# Tuning a minibinder against a Lysobacter FCD domain protein

The target is an FCD domain protein from Lysobacter.

Target sequence: MALDLIQAPHEREIHASRRLFAIDERFHSQLFARAQPRGAYPLLHKLRDYYADTTLLLGELPRLLEELTRIATQFTEPSQVREFARFIEQAIADGDNLYATAD

Starting binder: DDSPLTEKEQKEMLKYMNLKFENKLKVLEKIYENTGQEVFLKRYEELKRRHEEFKRKLGKGDGKGWKEFYKKNPKKARKLLRVARRQ

Predicted complex (target, then binder):
């Protein structure tokens, strides 16, 4: 089970998306152990509730990427963080939003 | 609290989870159709099986399926209960 980020240009097009990034429970825990204090990571903390849907709009994605990059140095094995960053970069390049859908 | 769900709580949990399962299944199916990559088919099949199991566990009237789910997944169960009770 995962908190899935689905790339789409609009909410009504989520079901037609071809891009999905899965945040599993282990990675989710690792992210929020490191994204402290909460006030320094407001966009990452939109993803804090594993059971809530949320939207990360295109205009928010550069700051989300910046927040993620700041915690990347705290990961011993940063491959998942780098994949997440690349996923965000591609959504920015495509001009799309990210829709978090909880399991 | 793992008390048996009320009929209203059961319906609201199912409504919430069905929407989420259905949206994700559509995305995985589309990715598989467009890429042919077996990993997306396998994830689709796993998610579909979990959706049917979730419906079966909540569909039992004796509350035992919910108690077992709560015991194995206490954080997830508490979140679902919170969602069901916001009505």
């Amino acid at each position: 089970m995962a908190l899935d980020l689905i790339q789409a240009p609009h909410e009504r097009e989520i079901h037609a998306s071809r891009r999905l990034f899965a945040i599993d429970e282990r990675f989710h825990s690792q992210l929020f152990a490191r994204a402290q204090p909460r006030g320094a990571y407001p966009l990452l903390h939109k993803l804090r509730d594993y059971y809530a849907d949320t939207t990360l709009l295109l205009g928010e994605l550069p700051r989300l990427l910046e927040e993620l990059t700041r915690i990347a140095t705290q990961f011993t094995e940063p491959s998942q963080v780098r994949e997440f960053a690349r996923f965000i970069e591609q959504a920015i390049a495509d001009g799309d939003n990210l829709y978090a859908t909880a399991d | 609290d793992d008390s048996p769900l009320t009929e209203k709580e059961q319906k609201e949990m199912l409504k919430y989870m069905n929407l989420k399962f259905e949206n994700k299944l559509k995305v995985l199916e589309k990715i598989y159709e467009n890429t042919g990559q077996e990993v997306f088919l396998k994830r689709y099949e796993e998610l579909k099986r979990r959706h049917e199991e979730f419906k079966r566990k909540l569909g039992k009237g004796d509350g035992k399926g919910w108690k077992e789910f709560y015991k194995k997944n206490p954080k997830k169960a508490r979140k679902l209960l919170r969602v069901a009770r916001r009505q």

Every structure and binding outcome here is a computed prediction, with no measurement behind it.

## Round 1: K30→S + E33→K

In the binder's first helix, K30 rests against target A16, while E33 has no stable contact. What would you anticipate from changing both?

Result: A predicted improvement.

S30 hydrogen-bonds to target H15, and binder N34 gains a bond to that histidine's backbone. K33 stays unengaged, so serine is the likelier contributor, though neither change is tested alone. Both carry forward into the template, the best design so far.

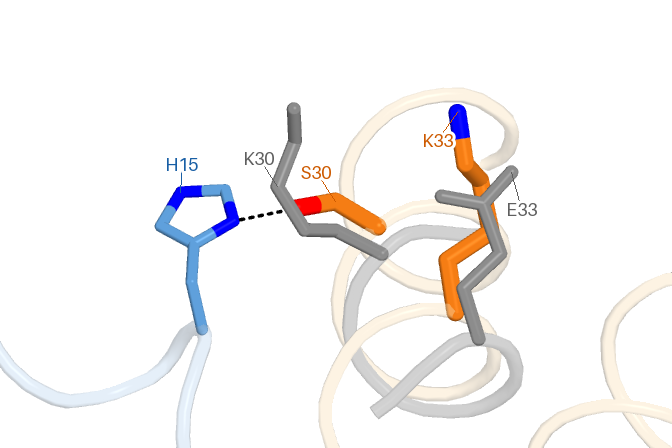
K30→S + E33→K near target H15, with old side chains gray, new ones orange and target residues blue. Throughout, dashed lines are the polar contacts of just the one model drawn; the text counts only contacts that most of the models share.

## Round 2: R43→K + N73→M + K79→F

Binder R43, in helix 2, forms salt bridges with target D4 and D103. Loop residue N73 grazes target Y51, and K79 in helix 4 pairs with target D49. Would these changes mature affinity?

Result: No, predicted affinity erodes sharply.

The salt bridges vanish. K43 only brushes target A22, while M73 meets target M1 and F79 meets target Y51 and A52. The added nonpolar contact apparently cannot replace the charge pairs.

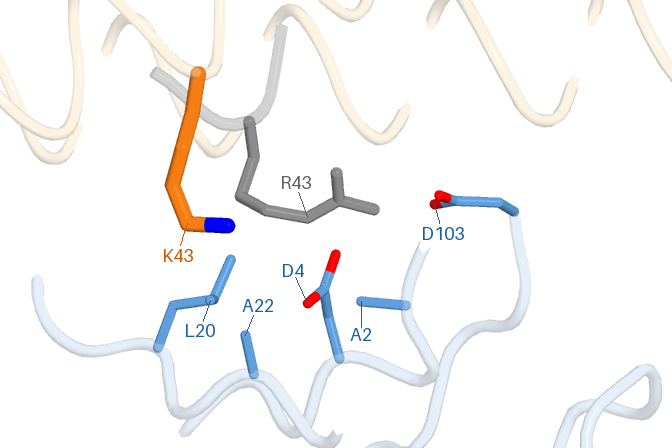
R43→K amid target A2, D4, L20, A22 and D103.

## Round 3: S30→L

The template's S30 hydrogen-bonds to target H15. Does a leucine variant gain or lose affinity?

Result: It loses a great deal of predicted affinity.

Leucine has no hydroxyl to offer and only skims the histidine. This isolated change suggests that a small polar side chain suits the spot better than hydrophobic bulk.

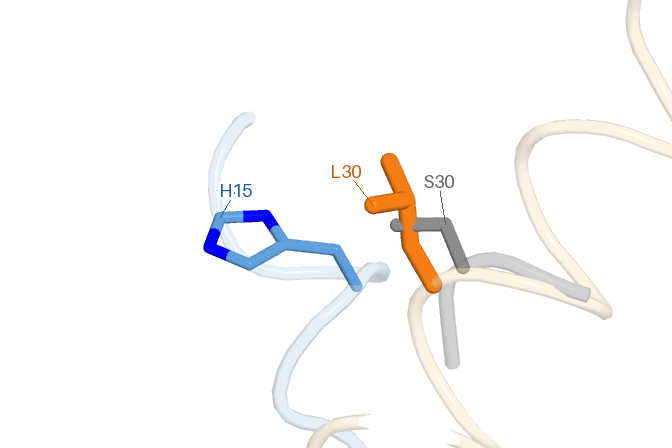
S30→L beside target H15.

## Round 4: F40→W + R43→I

In binder helix 2, F40 nestles against target I6 and the stretch from S17 to L20, while R43 pairs with target D4 and D103. What would you expect from this pair of changes?

Result: A steep decline in predicted binding.

The variant has no reliable modelled position on the target. Tryptophan may be too large, and isoleucine cannot form salt bridges, but their effects cannot be separated.

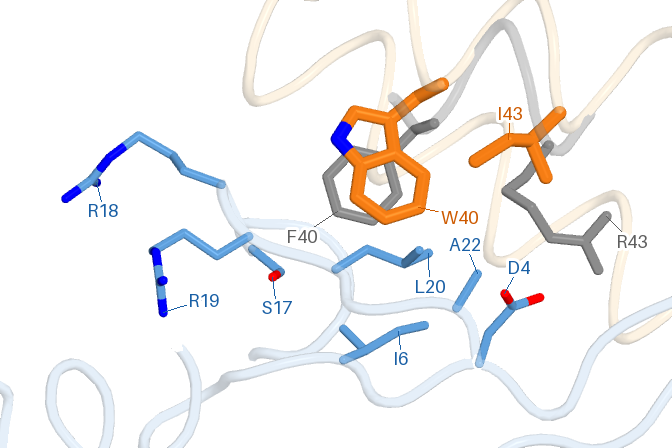
F40→W + R43→I, overlaid on the template's pose, near target D4, I6 and S17 to L20.

## Round 5: L28→A + Q37→F + R50→K

Binder L28 in helix 1 brushes target L20, loop residue Q37 lies against target R18, and R50 in helix 2 meets target M1. Is this combination affinity-maturing?

Result: No, computed affinity falls heavily.

No dependable complex emerges. Alanine may remove support beneath the interface, or the other replacements may fit their partners poorly, but the cause remains open.

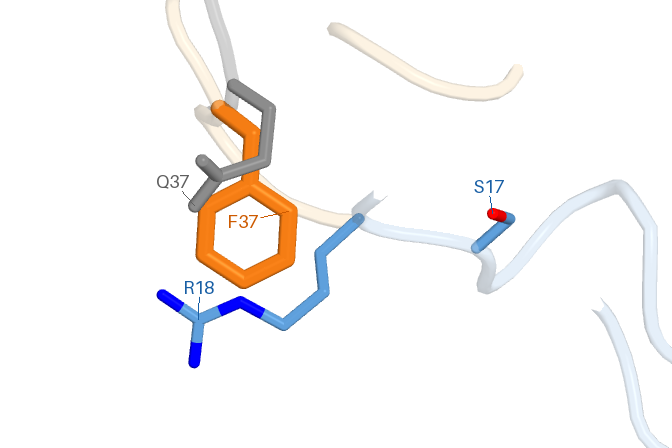
Q37→F beside target S17 and R18.

## Round 6: S30→Q + F40→W + K75→D

Binder S30 bonds to target H15, F40 fills the patch around target I6 and L20, and K75 in helix 4 sits near the like-charged target R48. Is affinity gained or lost?

Result: Lost, by a wide predicted margin.

The binder shifts. Q30 bonds to the target backbone at H15 and S17, but W40 keeps only target L20, and D75 meets another like charge, target D49. Both tryptophan variants fare badly, hinting at a poor fit, although neither isolates it.

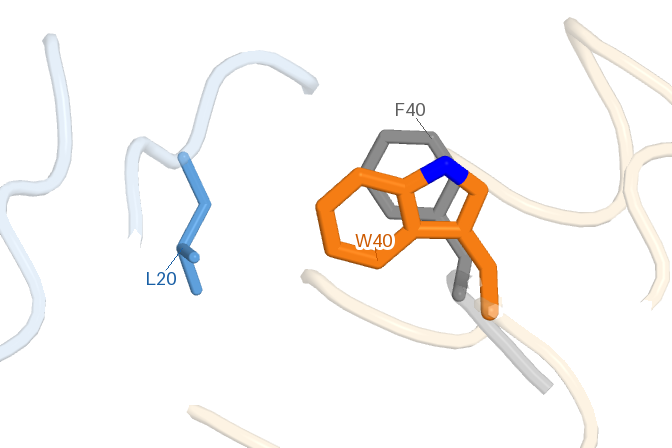
F40→W beside target L20, with the old binder overlaid on the new pose.

## Round 7: K20→E + S30→A

In binder helix 1, K20 lightly touches target D53 and S30 bonds to target H15. How would you expect binding to respond?

Result: With a large predicted decline.

The binder cannot be placed with confidence. Glutamate would bring a negative charge near an aspartate, and alanine removes the bonding hydroxyl, so either could be responsible.

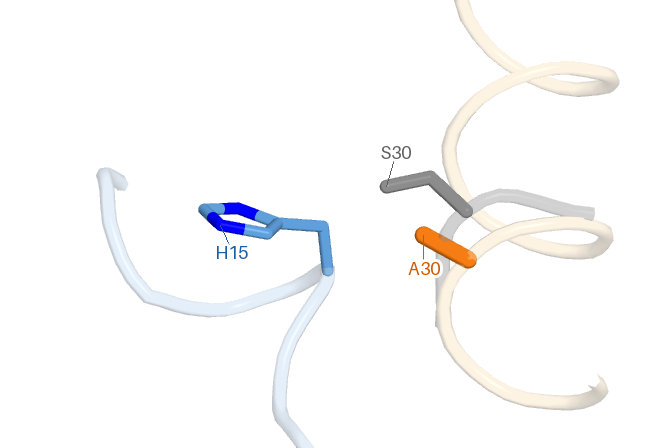
S30→A next to target H15.

## Round 8: M13→L

M13, early in binder helix 1, makes no lasting contact with the target. Would leucine here mature affinity?

Result: Yes, predicted affinity rises.

L13 also stays off the target. Elsewhere, binder K20 gains a bond to the backbone of target A102 and binder L80 meets target Y51, while some other contacts fade. Leucine may adjust how the helices sit together, but no direct contact explains the gain. L13 joins the template.

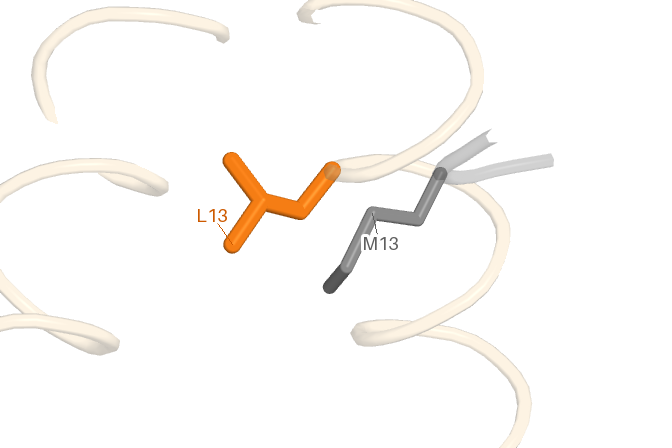
M13→L, with no target residue close enough to draw.

## Round 9: T35→I + Q37→L + L80→G

Binder T35, at the end of helix 1, touches target A16 and bonds to the backbone of target S17. Binder Q37 and L80 lean on target R18 and Y51, respectively. Does this variant gain or lose affinity?

Result: It loses heavily in the prediction.

No convincing bound arrangement remains. Isoleucine lacks threonine's hydroxyl, leucine removes a polar neighbor of the arginine, and glycine may loosen helix 4. Any of these could contribute.

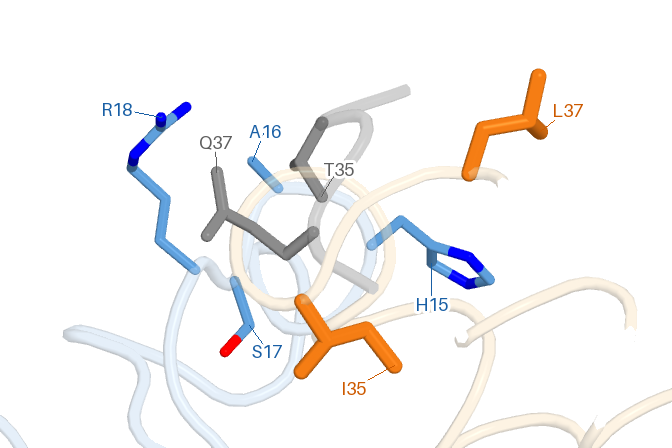
T35→I + Q37→L, overlaid on the template's pose, along target H15 to R18.

## Round 10: L28→Y + R43→P

Binder L28 just reaches target L20, which R43 also touches while pairing with target D4 and D103. What outcome would you anticipate?

Result: A severe drop in modelled binding.

The variant finds no trustworthy placement. Proline removes the charge and probably distorts helix 2, though the bulkier tyrosine may add crowding of its own.

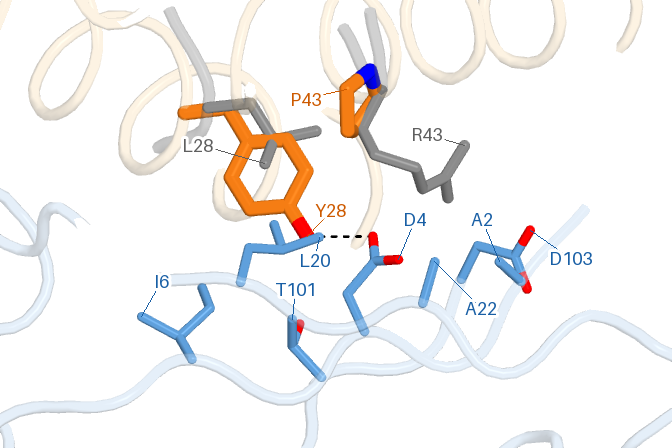
L28→Y + R43→P near target D4, I6, L20 and D103.

## Round 11: R50→V

Binder R50 lies against target M1. Would valine count as an affinity-maturing change?

Result: No, it strongly erodes predicted affinity.

V50 still touches that methionine, and binder K24 even gains a bond to the backbone of target A2, so the contacts do not explain the loss. Valine's weaker preference for helices is one possibility.

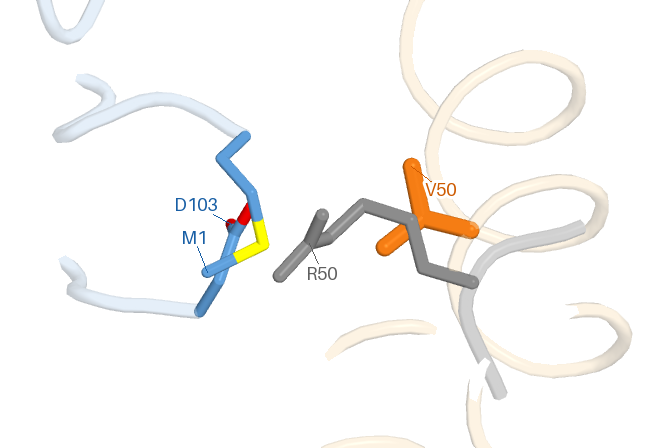
R50→V with target M1 and D103.

## Round 12: V27→L + L58→F + Y70→F

Binder V27 in helix 1 only grazes target I14. Binder L58 and Y70, in helices 2 and 3, have no steady partners on the target. Is affinity gained or lost?

Result: Gained, according to the prediction.

L27 settles against target I14 and H15, while both phenylalanines stay off the interface. Leucine's longer reach plausibly fills a gap, though the others may help through the fold. All three enter the template.

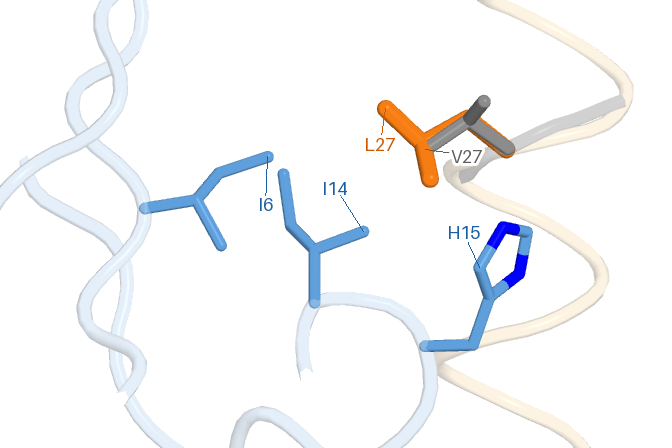
V27→L facing target I6, I14 and H15.

## Round 13: K20→Y + F40→N + R50→E

Binder K20 now forms a salt bridge with target D53 and bonds to the backbone of target A102. Binder F40 covers the patch around target I6, and R50 touches target M1. What would you expect of these replacements?

Result: A major decline in predicted binding.

No credible complex forms. Removing a charge pair, losing an aromatic ring and reversing a charge could each be costly.

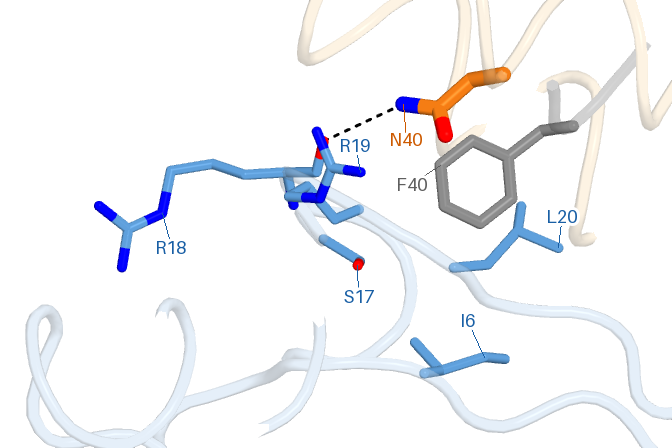
F40→N against target I6 and S17 to L20.

## Round 14: L47→I

L47, in binder helix 2, rests against target D103. Would its isomer mature affinity?

Result: No, predicted affinity declines.

I47 only skims target D4 and D103. Despite some new contacts elsewhere, binder R43 loses its salt bridge to target D103, and binder T35 its bond to target S17. Branching nearer the backbone may unsettle the wider fit.

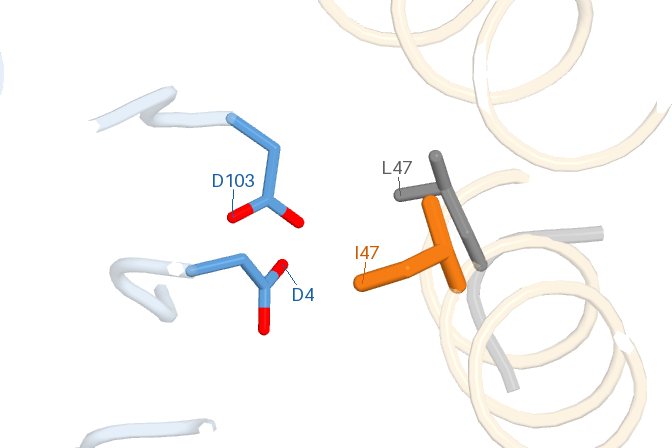
L47→I beside target D4 and D103.

## Round 15: L80→Y

Binder L80 sits against target Y51. Does the tyrosine variant gain or lose affinity?

Result: Neither; predicted affinity is about the same.

Y80 keeps the same partner, suggesting that either large side chain supplies enough surface. The template retains leucine.

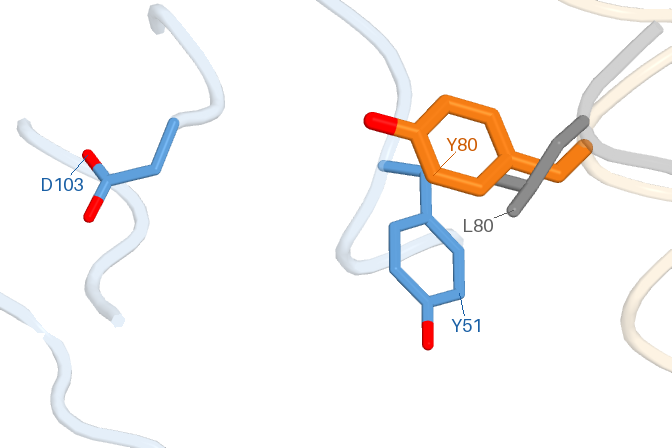
L80→Y near target Y51 and D103.

## Round 16: K24→M

K24, in binder helix 1, forms salt bridges with target D4 and D103 and bonds to the backbone of target T101. What would you anticipate from methionine?

Result: A large fall in predicted binding.

M24 still touches these residues but makes none of those polar interactions. Because the side chains are similar in length, lysine's charged tip appears to be what matters.

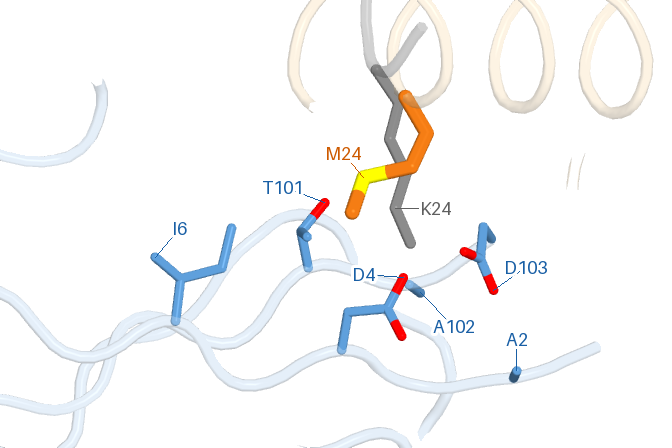
K24→M among target D4, T101, A102 and D103.

## The best design

The round 12 template finishes on top, with far better predicted binding than the start. It carries M13→L + V27→L + K30→S + E33→K + L58→F + Y70→F.

Final binder: DDSPLTEKEQKELLKYMNLKFENKLKLLESIYKNTGQEVFLKRYEELKRRHEEFKRKFGKGDGKGWKEFFKKNPKKARKLLRVARRQ

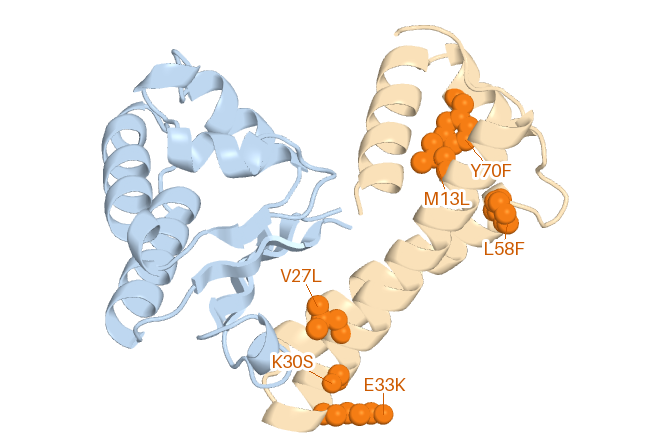
The final complex, with the target pale blue, the binder pale orange and side chains that differ from the start as orange spheres.

## What this target wants

The predictions favor positive charge facing target D4 and D103, supplied by binder K24 and R43. The evidence is cleanest for K24, since R43 only changes alongside other residues. Binder K20 adds a charge pair with target D53, while leucine at 47 and arginine at 50 each beat a beta-branched replacement.

Along target I14 to L20, they favor closely fitted nonpolar side chains mixed with hydrogen bonds. Binder L27, I31 and F40 provide the packing, and S30, N34 and T35 the polar groups. At target Y51, binder position 80 accepts leucine or tyrosine. Away from the interface, leucine is preferred to methionine at 13.

The predictions argue against neutralizing binder K24 or putting hydrophobic bulk at 30. Less directly, combined changes warn against replacing F40 or R43, placing an acid at 20, and introducing proline or glycine into the contacting helices.